The target was the aldehyde-activating protein from Pseudoalteromonas xiamenensis.

Target sequence: MEARCHCKNISIRIDHRPSQLTSCNCSFCYRIGALWGYFEPHEVDVYVEDKTAAGAYCHGDMYIRFHHCSSCGCTTHYTMTDKSQKQKVAVNFRMVGSALCDDIEVKLFDGANRSGFVR

Starting minibinder sequence: GLDMAELMRNPEFMEILMEILRNIEFMKNEMGFSPEQLREIRRGYRRQLIREGRRILREIRAQ

This is the structural model for those sequences.
Amino acid sequence: MEARCHCKNISIRIDHRPSQLTSCNCSFCYRIGALWGYFEPHEVDVYVEDKTAAGAYCHGDMYIRFHHCSSCGCTTHYTMTDKSQKQKVAVNFRMVGSALCDDIEVKLFDGANRSGFVR
Amino acid sequence: GLDMAELMRNPEFMEILMEILRNIEFMKNEMGFSPEQLREIRRGYRRQLIREGRRILREIRAQ
């Protein structure tokens, strides 16, 4: 399956369909409306056609880097910084066609209150 | 304090504890929370476990 920003500058090939997506309500995730699927680095391939139109955002003390297309503004994925013990990749499934996502369960995660997954 | 030996034998308390541990692991490994953030989160969860433990013991005694 494939995720793409709207202008197709950033595309991500994904080896398998995740069993669930995470909707986090933390300040940044809420504003971008992200639905995260989590992968090992070897399970995804990120392609950027024009690297000058791709950027990243590091928020606060967190050990993650949010990647985006500077041309269309989509946040496509995040990666872990060197300080993280794990090197997971999170893909924003808002970048995947809705037909490919219809059967994937969405779990709510209360990141804003740091209280974890919601029932 | 709480009688932790009794609480650790209680299935409801153990489910709450295991859920908390799973959430901490997710925050660390999937969401990239720093050690400083995790220390604050663990303190909050400790307070929650005390409240839930007190509630559970009260409910057992009311039976």

All structures and outcomes described here were computed, and none was confirmed by experiment.

The first trial changed the binder's second helix, with E to D at position 19 and F to A at position 26. E19 had grazed target F117, while F26 had rested against target T22, Y38, F109 and F117. Predicted binding was, in short, far worse, and the starting design remained the baseline. The variant could not be placed on the target with confidence. Removing a ring from a largely aromatic patch was the likelier cause, although the mutations were not tested separately.

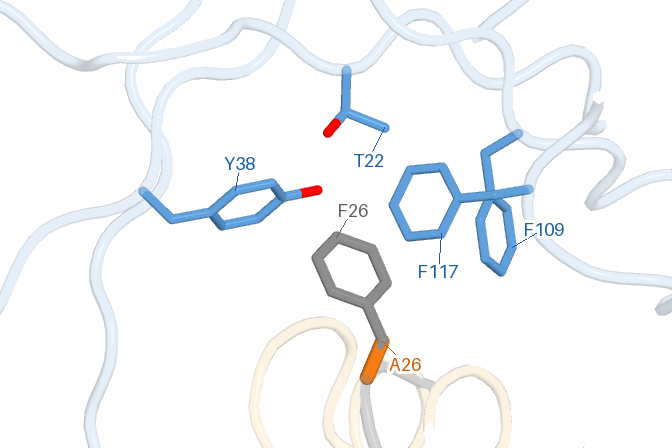
F to A at position 26 near target T22, Y38, F109 and F117, with the variant laid onto the earlier pose (old side chain gray, new one orange, target residues blue). These views use one predicted model apiece and draw its polar contacts as dashes; the text goes by what most predictions agree on, which may be fewer bonds.

The next trial combined E to N at position 30 with F to M at position 33. E30 had lain against target Y38 and K88, forming a salt bridge with K88 and a backbone hydrogen bond to Y78. F33, in the loop after the second helix, had contacted target M62 and R114. Predicted binding went up, and both mutations entered the baseline. N30 kept the Y38 and Y78 contacts and hydrogen-bonded to K88, while M33 only brushed Y63. Since several contacts were lost, including a backbone bond from binder G32 to target Y63, the contacts did not explain the gain.

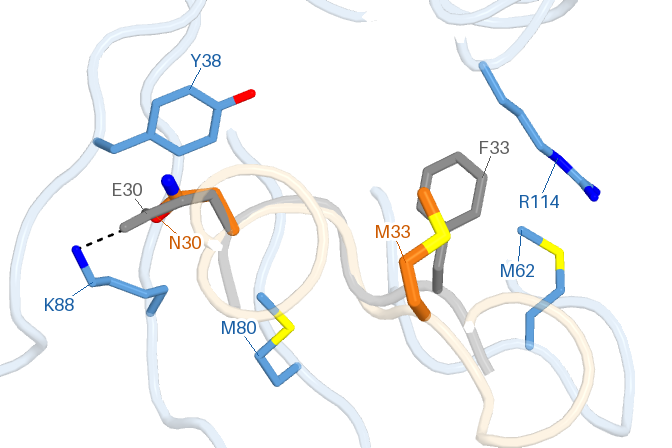
E to N at position 30 and F to M at position 33, with target Y38, M62, M80, K88 and R114.

N to P at position 29 was then paired with M to W at position 33. N29 had hydrogen-bonded to target K86, and M33 had made slight contact with target Y63. Predicted affinity was severely compromised, and neither mutation was kept. No reliable pose emerged. Proline lacks the amide hydrogen that sustains a helix, and tryptophan may have crowded the loop, so either could have been responsible.

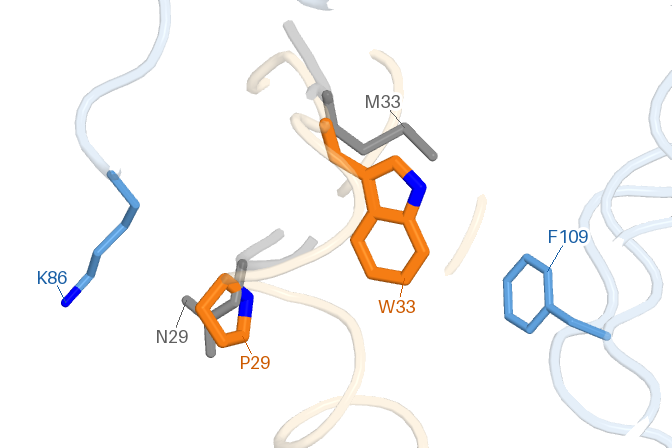
N to P at position 29 and M to W at position 33, with target K86 and F109.

Another trial introduced N to H at position 23 and F to Y at position 26. N23 had contacted target G116 and hydrogen-bonded to the backbone of F117, and F26 had occupied the aromatic patch. Versus the baseline, the variant was predicted to bind about equally well, and it was not adopted. H23 leaned on target F117 without the hydrogen bond, and Y26 met Q20, Y38 and F117. Retaining a six-membered ring probably preserved much of the packing.

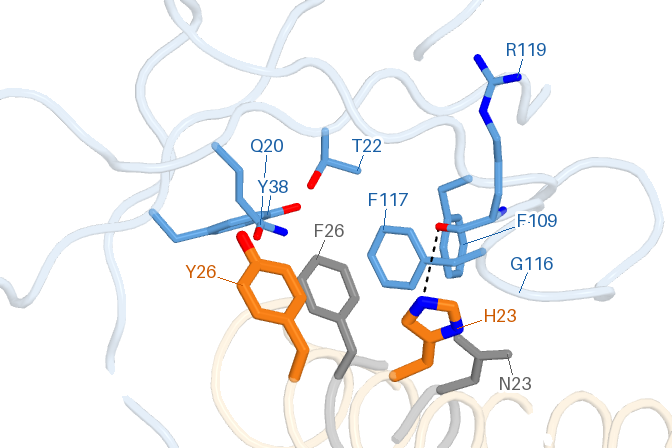
F to Y at position 26 and N to H at position 23, with target residues including Q20, Y38, G116 and F117.

Next came N to D at position 23 and N to E at position 29. The old side chains had hydrogen-bonded to the target's F117 backbone and K86, respectively. The modelled association was favored over that of the baseline, and both mutations were carried forward. D23 rested on F117, and E29 formed a salt bridge with K86. Acidic residues plausibly suited this lysine- and arginine-bearing surface, though the share of each was unknown.

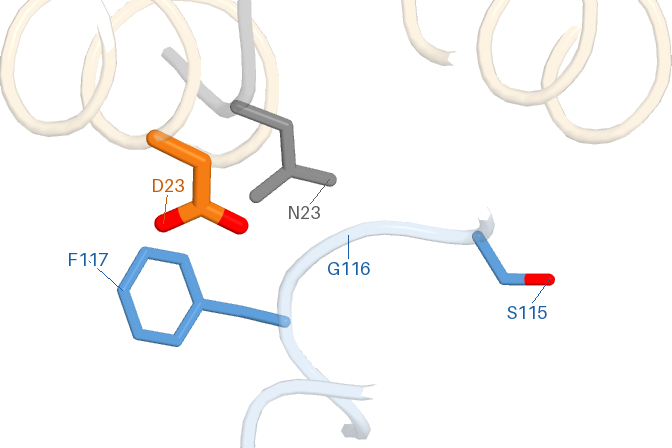
N to D at position 23, with target S115, G116 and F117.

In the binder's third helix, I to K at position 41 accompanied Y to H at position 45. I41 had lain against target R114, and Y45 had hydrogen-bonded to the backbone of target F117. The predicted effect was essentially neutral, so the baseline stood. K41 hydrogen-bonded to target S115, and H45 to the backbone of R114 and S115. Histidine, like tyrosine, can donate a hydrogen bond, and the new bonds may have offset what was lost.

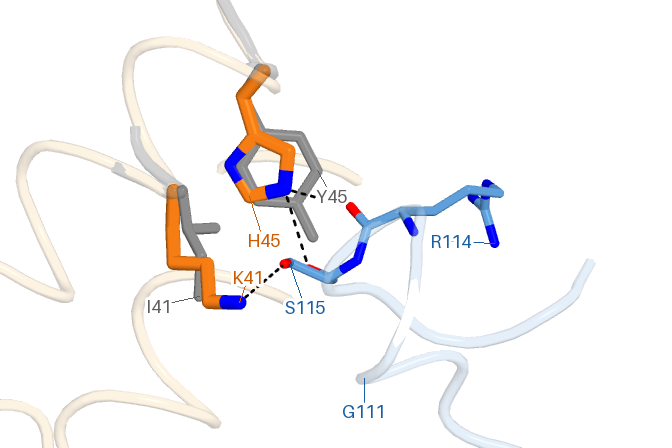
Y to H at position 45 and I to K at position 41, with target G111, R114 and S115 and the old binder laid onto the new pose.

The same helix received Q to N at position 37 and G to S at position 44. Q37 had only skimmed target D61, and G44 had had no consistent partner. Computed binding rose, and this variant became the baseline. N37 lightly touched target R114, S44 settled against S115, and binder I41 gained contact with F109. Serine may have filled a small gap and steadied the helix relative to glycine, but its effect was not isolated.

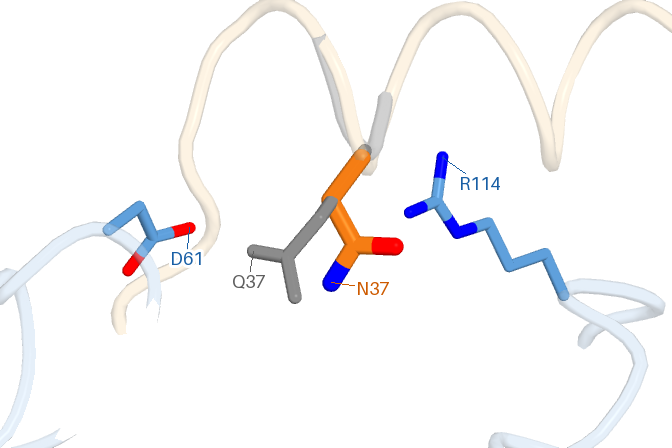
Q to N at position 37, with target D61 and R114.

E to Q at position 29 was tested with N to I at position 37. E29 had formed the salt bridge with target K86, and N37 had sat at the edge of target R114. Predicted affinity was largely unaltered, and the baseline was retained. Q29 hydrogen-bonded to K86 and I37 lay against R114, while binder E40 and Q48 gained polar contacts with target R114 and S115. The charge at position 29 thus appeared dispensable, unless these gains masked its loss.

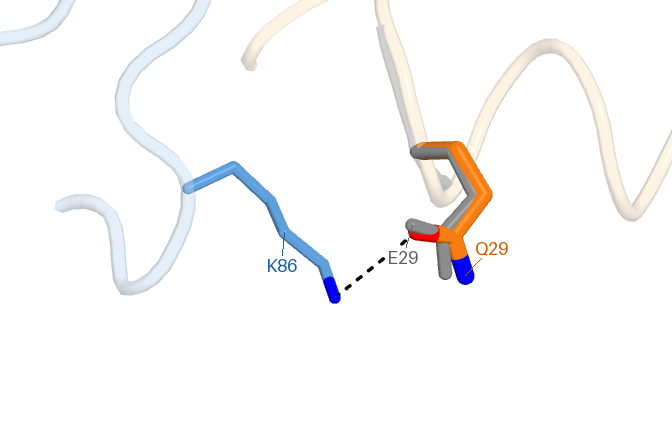
E to Q at position 29, with target K86.

The following trial made E to D at position 29 and M to E at position 31. E29 had paired with target K86. M31, in the loop, had nestled against target Y38, F109 and F117, with a backbone hydrogen bond to Y78. Compared with the baseline, the variant was predicted to bind worse and was dropped. D29 scarcely reached target K86 and K88, and E31 bonded to Y38 and K86 but left both phenylalanines. A carboxylate was probably a poor substitute for methionine among aromatic rings.

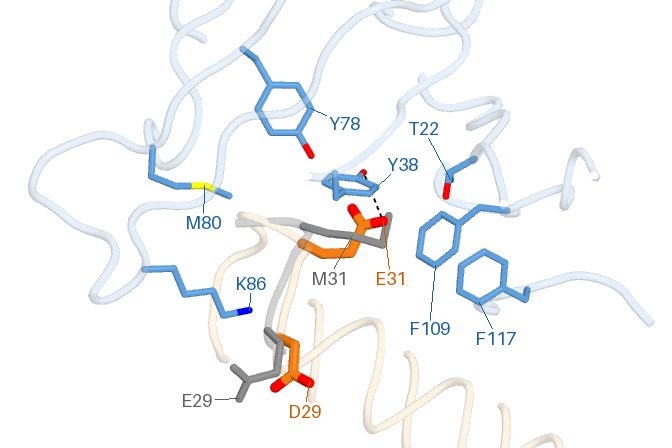
M to E at position 31 and E to D at position 29, with target residues including Y38, K86, F109 and F117.

S to Q at position 44 was combined with Y to S at position 45. S44 had abutted target S115, and Y45 had covered target G116 while hydrogen-bonding to the F117 backbone. Association was computed to be less favorable than for the baseline, which was kept. Q44 bonded to the backbone of target N113 instead, and S45 had no stable contact. Serine was presumably too short to replace the tyrosine.

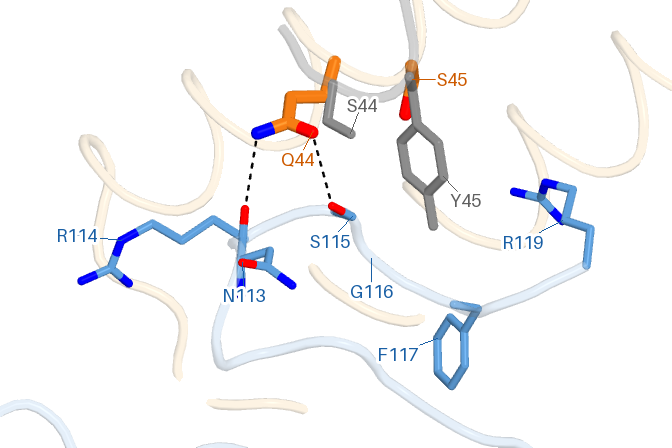
S to Q at position 44 and Y to S at position 45, with target N113, R114, S115, G116, F117 and R119.

A further trial made N to H at position 30 and Y to F at position 45. N30 had touched target Y38 and hydrogen-bonded to K88, while Y45 had touched target G116 and bonded to the F117 backbone. The prediction, put briefly, was much worse binding, and both mutations were discarded. H30 and F45 still contacted Y38 and G116, respectively, but both hydrogen bonds were gone. This suggested that packing alone was insufficient at one or both positions.

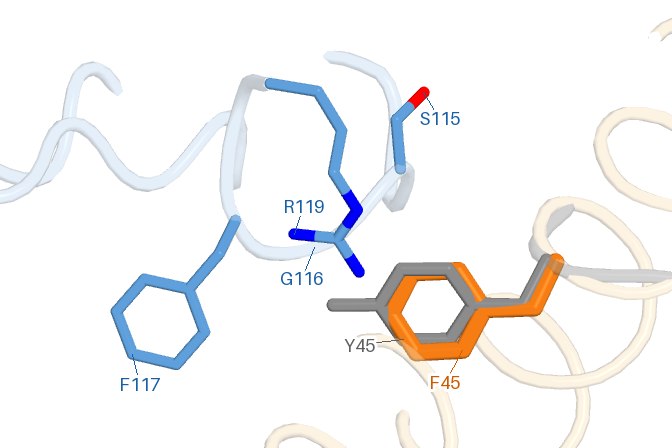
Y to F at position 45, with target S115, G116, F117 and R119.

M to F at position 31 was paired with I to Y at position 41. M31 had contacted target Y38, F109, F117 and, through a backbone bond, Y78, and I41 had contacted target F109 and R114. Predicted binding stayed about where it was, as did the baseline. F31 kept all three packing partners but not the Y78 bond, and Y41 extended to target S115 and G116. Binder M33, P35 and S44 lost contacts, so the larger rings seemed to redistribute packing without net benefit.

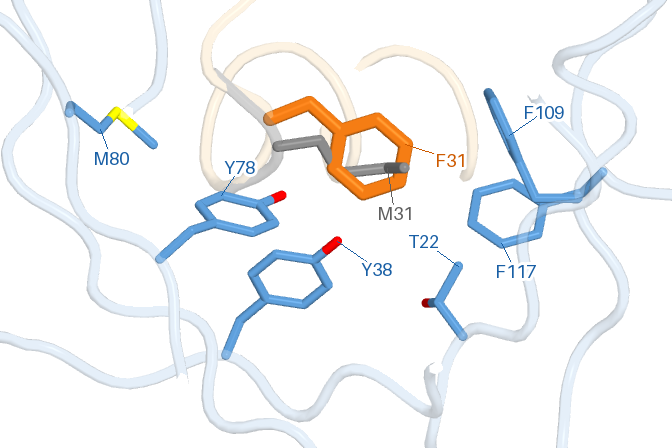
M to F at position 31, with target T22, Y38, Y78, M80, F109 and F117.

The next mutations were F to W at position 26 and I to L at position 41. F26 had fitted against target Q20, Y38 and F117, and I41 against target F109 and R114. Modelled affinity was compromised, and the variant was set aside. L41 kept its partners and added S115, whereas W26 lost Q20. Binder D23 also lost a salt bridge with target R119, and M31 and M33 lost aromatic contacts. Because position 41 had tolerated larger changes, the bulky indole was the likelier source of disruption.

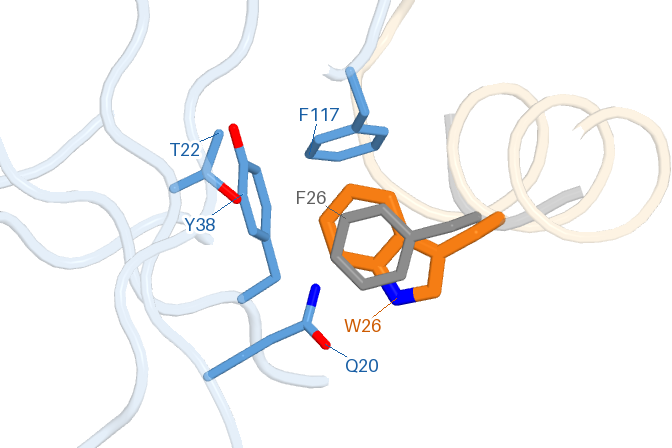
F to W at position 26, with target Q20, T22, Y38 and F117.

M to Y at position 31 was tried with E to Q at position 36. M31 had sat among target Y38, F109 and F117, and E36 had formed a salt bridge with target R114. Against the baseline, this variant was predicted to bind far worse and was not kept. Y31 hydrogen-bonded to target T22 but lost F117 and the Y78 bond, and Q36 disengaged, although binder E40 paired with R114. As phenylalanine had been tolerated at position 31, the added hydroxyl, the lost charge at position 36, or both may have been costly.

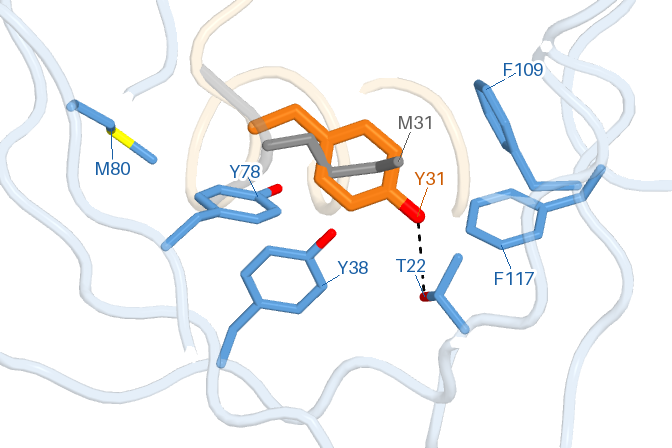
M to Y at position 31, with target T22, Y38, Y78, M80, F109 and F117.

The loop then received M to R at position 31 and G to W at position 32. M31 had engaged the target's aromatic patch, and G32 had lightly touched target Y63, I64, M80 and S84. The predicted association was strongly disfavored relative to the baseline, which remained in place. R31 hydrogen-bonded to target Y38 but lost F117, and W32 lay on Y63. Binder E29 lost its bridge to target K86, and binder S34 its packing on D61 and Y63. A charge in the patch and bulk in place of glycine could each have displaced the loop.

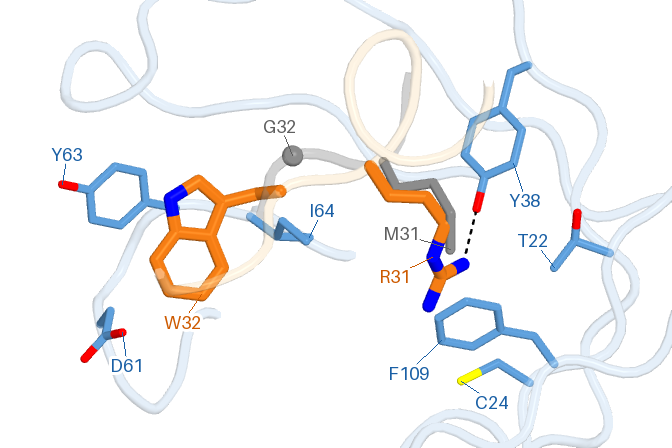
M to R at position 31 and G to W at position 32, with target residues including Y38, D61, Y63 and F109.

Another trial made K to Y at position 28 and P to Y at position 35. K28 had grazed target K86, and P35, at the start of the third helix, had rested on target Y63. In a word, predicted binding was worse, and neither mutation was retained. Y28 gained packing against K86, but Y35 made only marginal contact with Y63. The compact proline ring may have both fitted Y63 better and helped to start the helix.

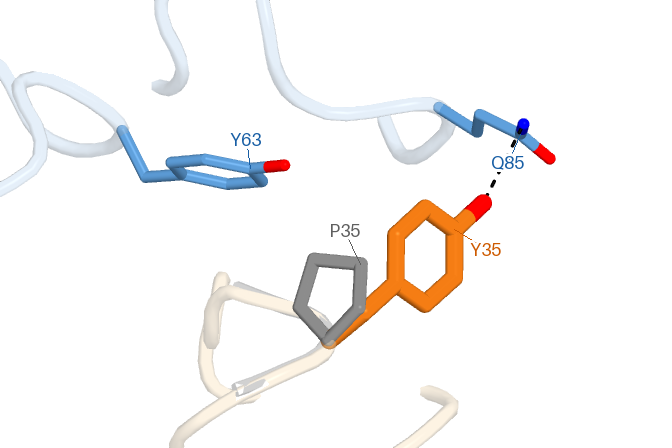
P to Y at position 35, with target Y63 and Q85.

F to Y at position 26 was next combined with N to D at position 30. F26 had contacted target Q20, Y38 and F117, and N30 had contacted target Y38 while hydrogen-bonding to K88. Predicted binding went down, leaving the baseline unchanged. Y26 kept the same partners, whereas D30 left Y38 and held only a backbone bond to K88. Binder S34 and P35 also lost contacts with target D61 and Y63, respectively. Tyrosine had been tolerated earlier at position 26, which pointed tentatively to the aspartate.

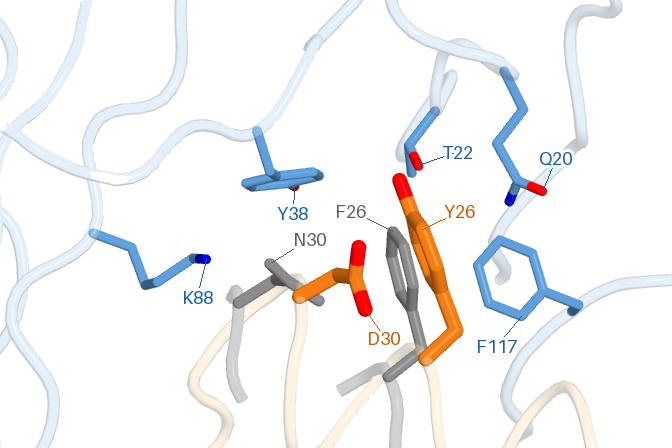
F to Y at position 26 and N to D at position 30, with target Q20, T22, Y38, K88 and F117.

E to D at position 29 was then tested with M to Y at position 33. E29 had been paired with target K86, and M33 had come to rest on target F109. Computed affinity was reduced, and the variant was not adopted. D29 kept the salt bridge and Y33 kept the F109 contact, so the contacts offered no explanation. The result was nonetheless consistent with earlier trials of aspartate at position 29 and of aromatic residues at position 33.

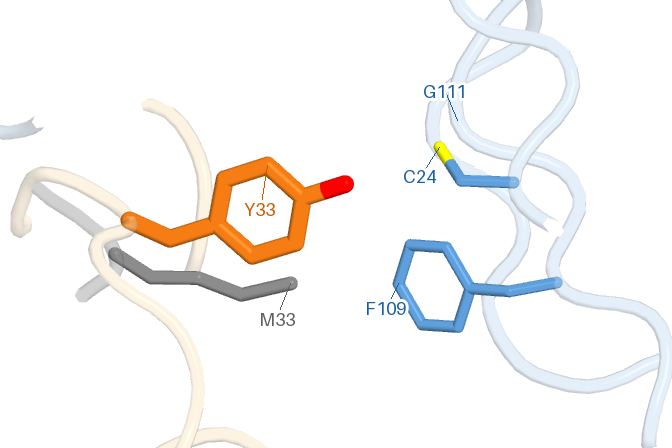
M to Y at position 33, with target C24, F109 and G111.

N to D at position 30 was also paired with Q to H at position 48. N30 had engaged target Y38 and K88, and Q48 had just reached target R119. Versus the baseline, the variant was predicted to bind worse, and it was dropped. D30 formed a salt bridge with K88 and H48 lay against R119, but binder F26 lost target Q20 and binder I41 lost target F109. Position 30 appeared to prefer a neutral amide even beside a lysine, although no trial changed it alone.

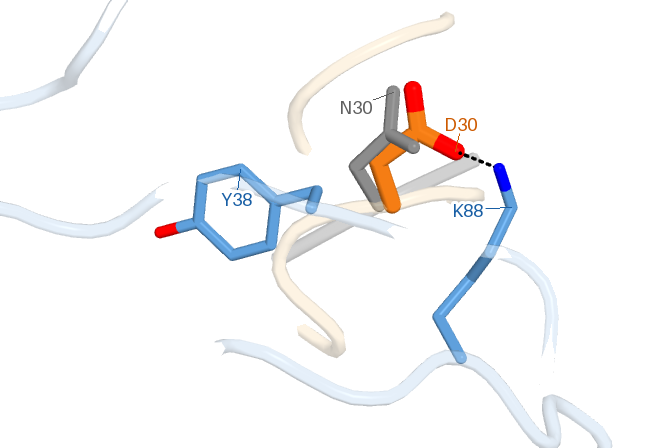
N to D at position 30, with target Y38 and K88.

The best design overall came from the seventh trial and was predicted to bind far better than the starting design, with a confidently modelled interface. It carried N to D at position 23, N to E at position 29, E to N at position 30, F to M at position 33, Q to N at position 37 and G to S at position 44.

Final sequence: GLDMAELMRNPEFMEILMEILRDIEFMKENMGMSPENLREIRRSYRRQLIREGRRILREIRAQ

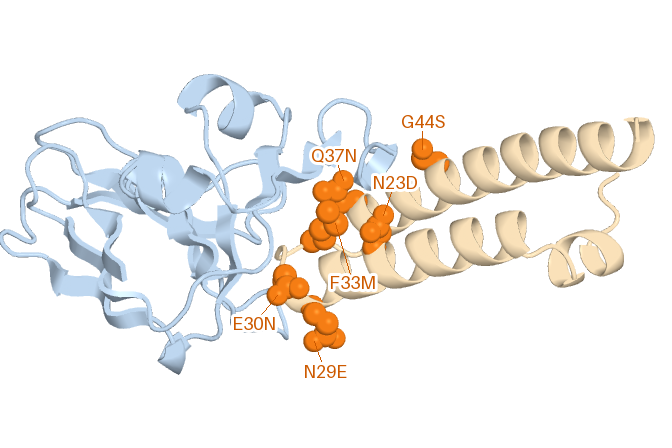
The whole final complex, with the target in pale blue, the binder in pale orange and side chains that differ from the start as orange spheres.

Overall, the predictions favored a binder that covered target Y38, F109 and F117 with moderately sized nonpolar side chains: phenylalanine at position 26, methionine or phenylalanine at 31, methionine at 33 and isoleucine at the more permissive position 41. Around this core, they favored a neutral asparagine at 30 for target K88 and a hydrogen-bonding ring, tyrosine or histidine, at 45 for the target backbone between R114 and F117. Binder D23, E29 and E36 paired with target K107 and R119, with K86, and with R114, respectively, although glutamine also served at 29. Binder S34, P35 and S44 supplied compact contacts with target D61, Y63 and S115.

The predictions disfavored variants with alanine or tryptophan at 26, proline or aspartate at 29, aspartate or histidine at 30, a charged residue or tyrosine at 31, large rings at 32, 33 or 35, and serine or phenylalanine at 45. Because every trial changed two residues, these preferences remained inferences about individual positions.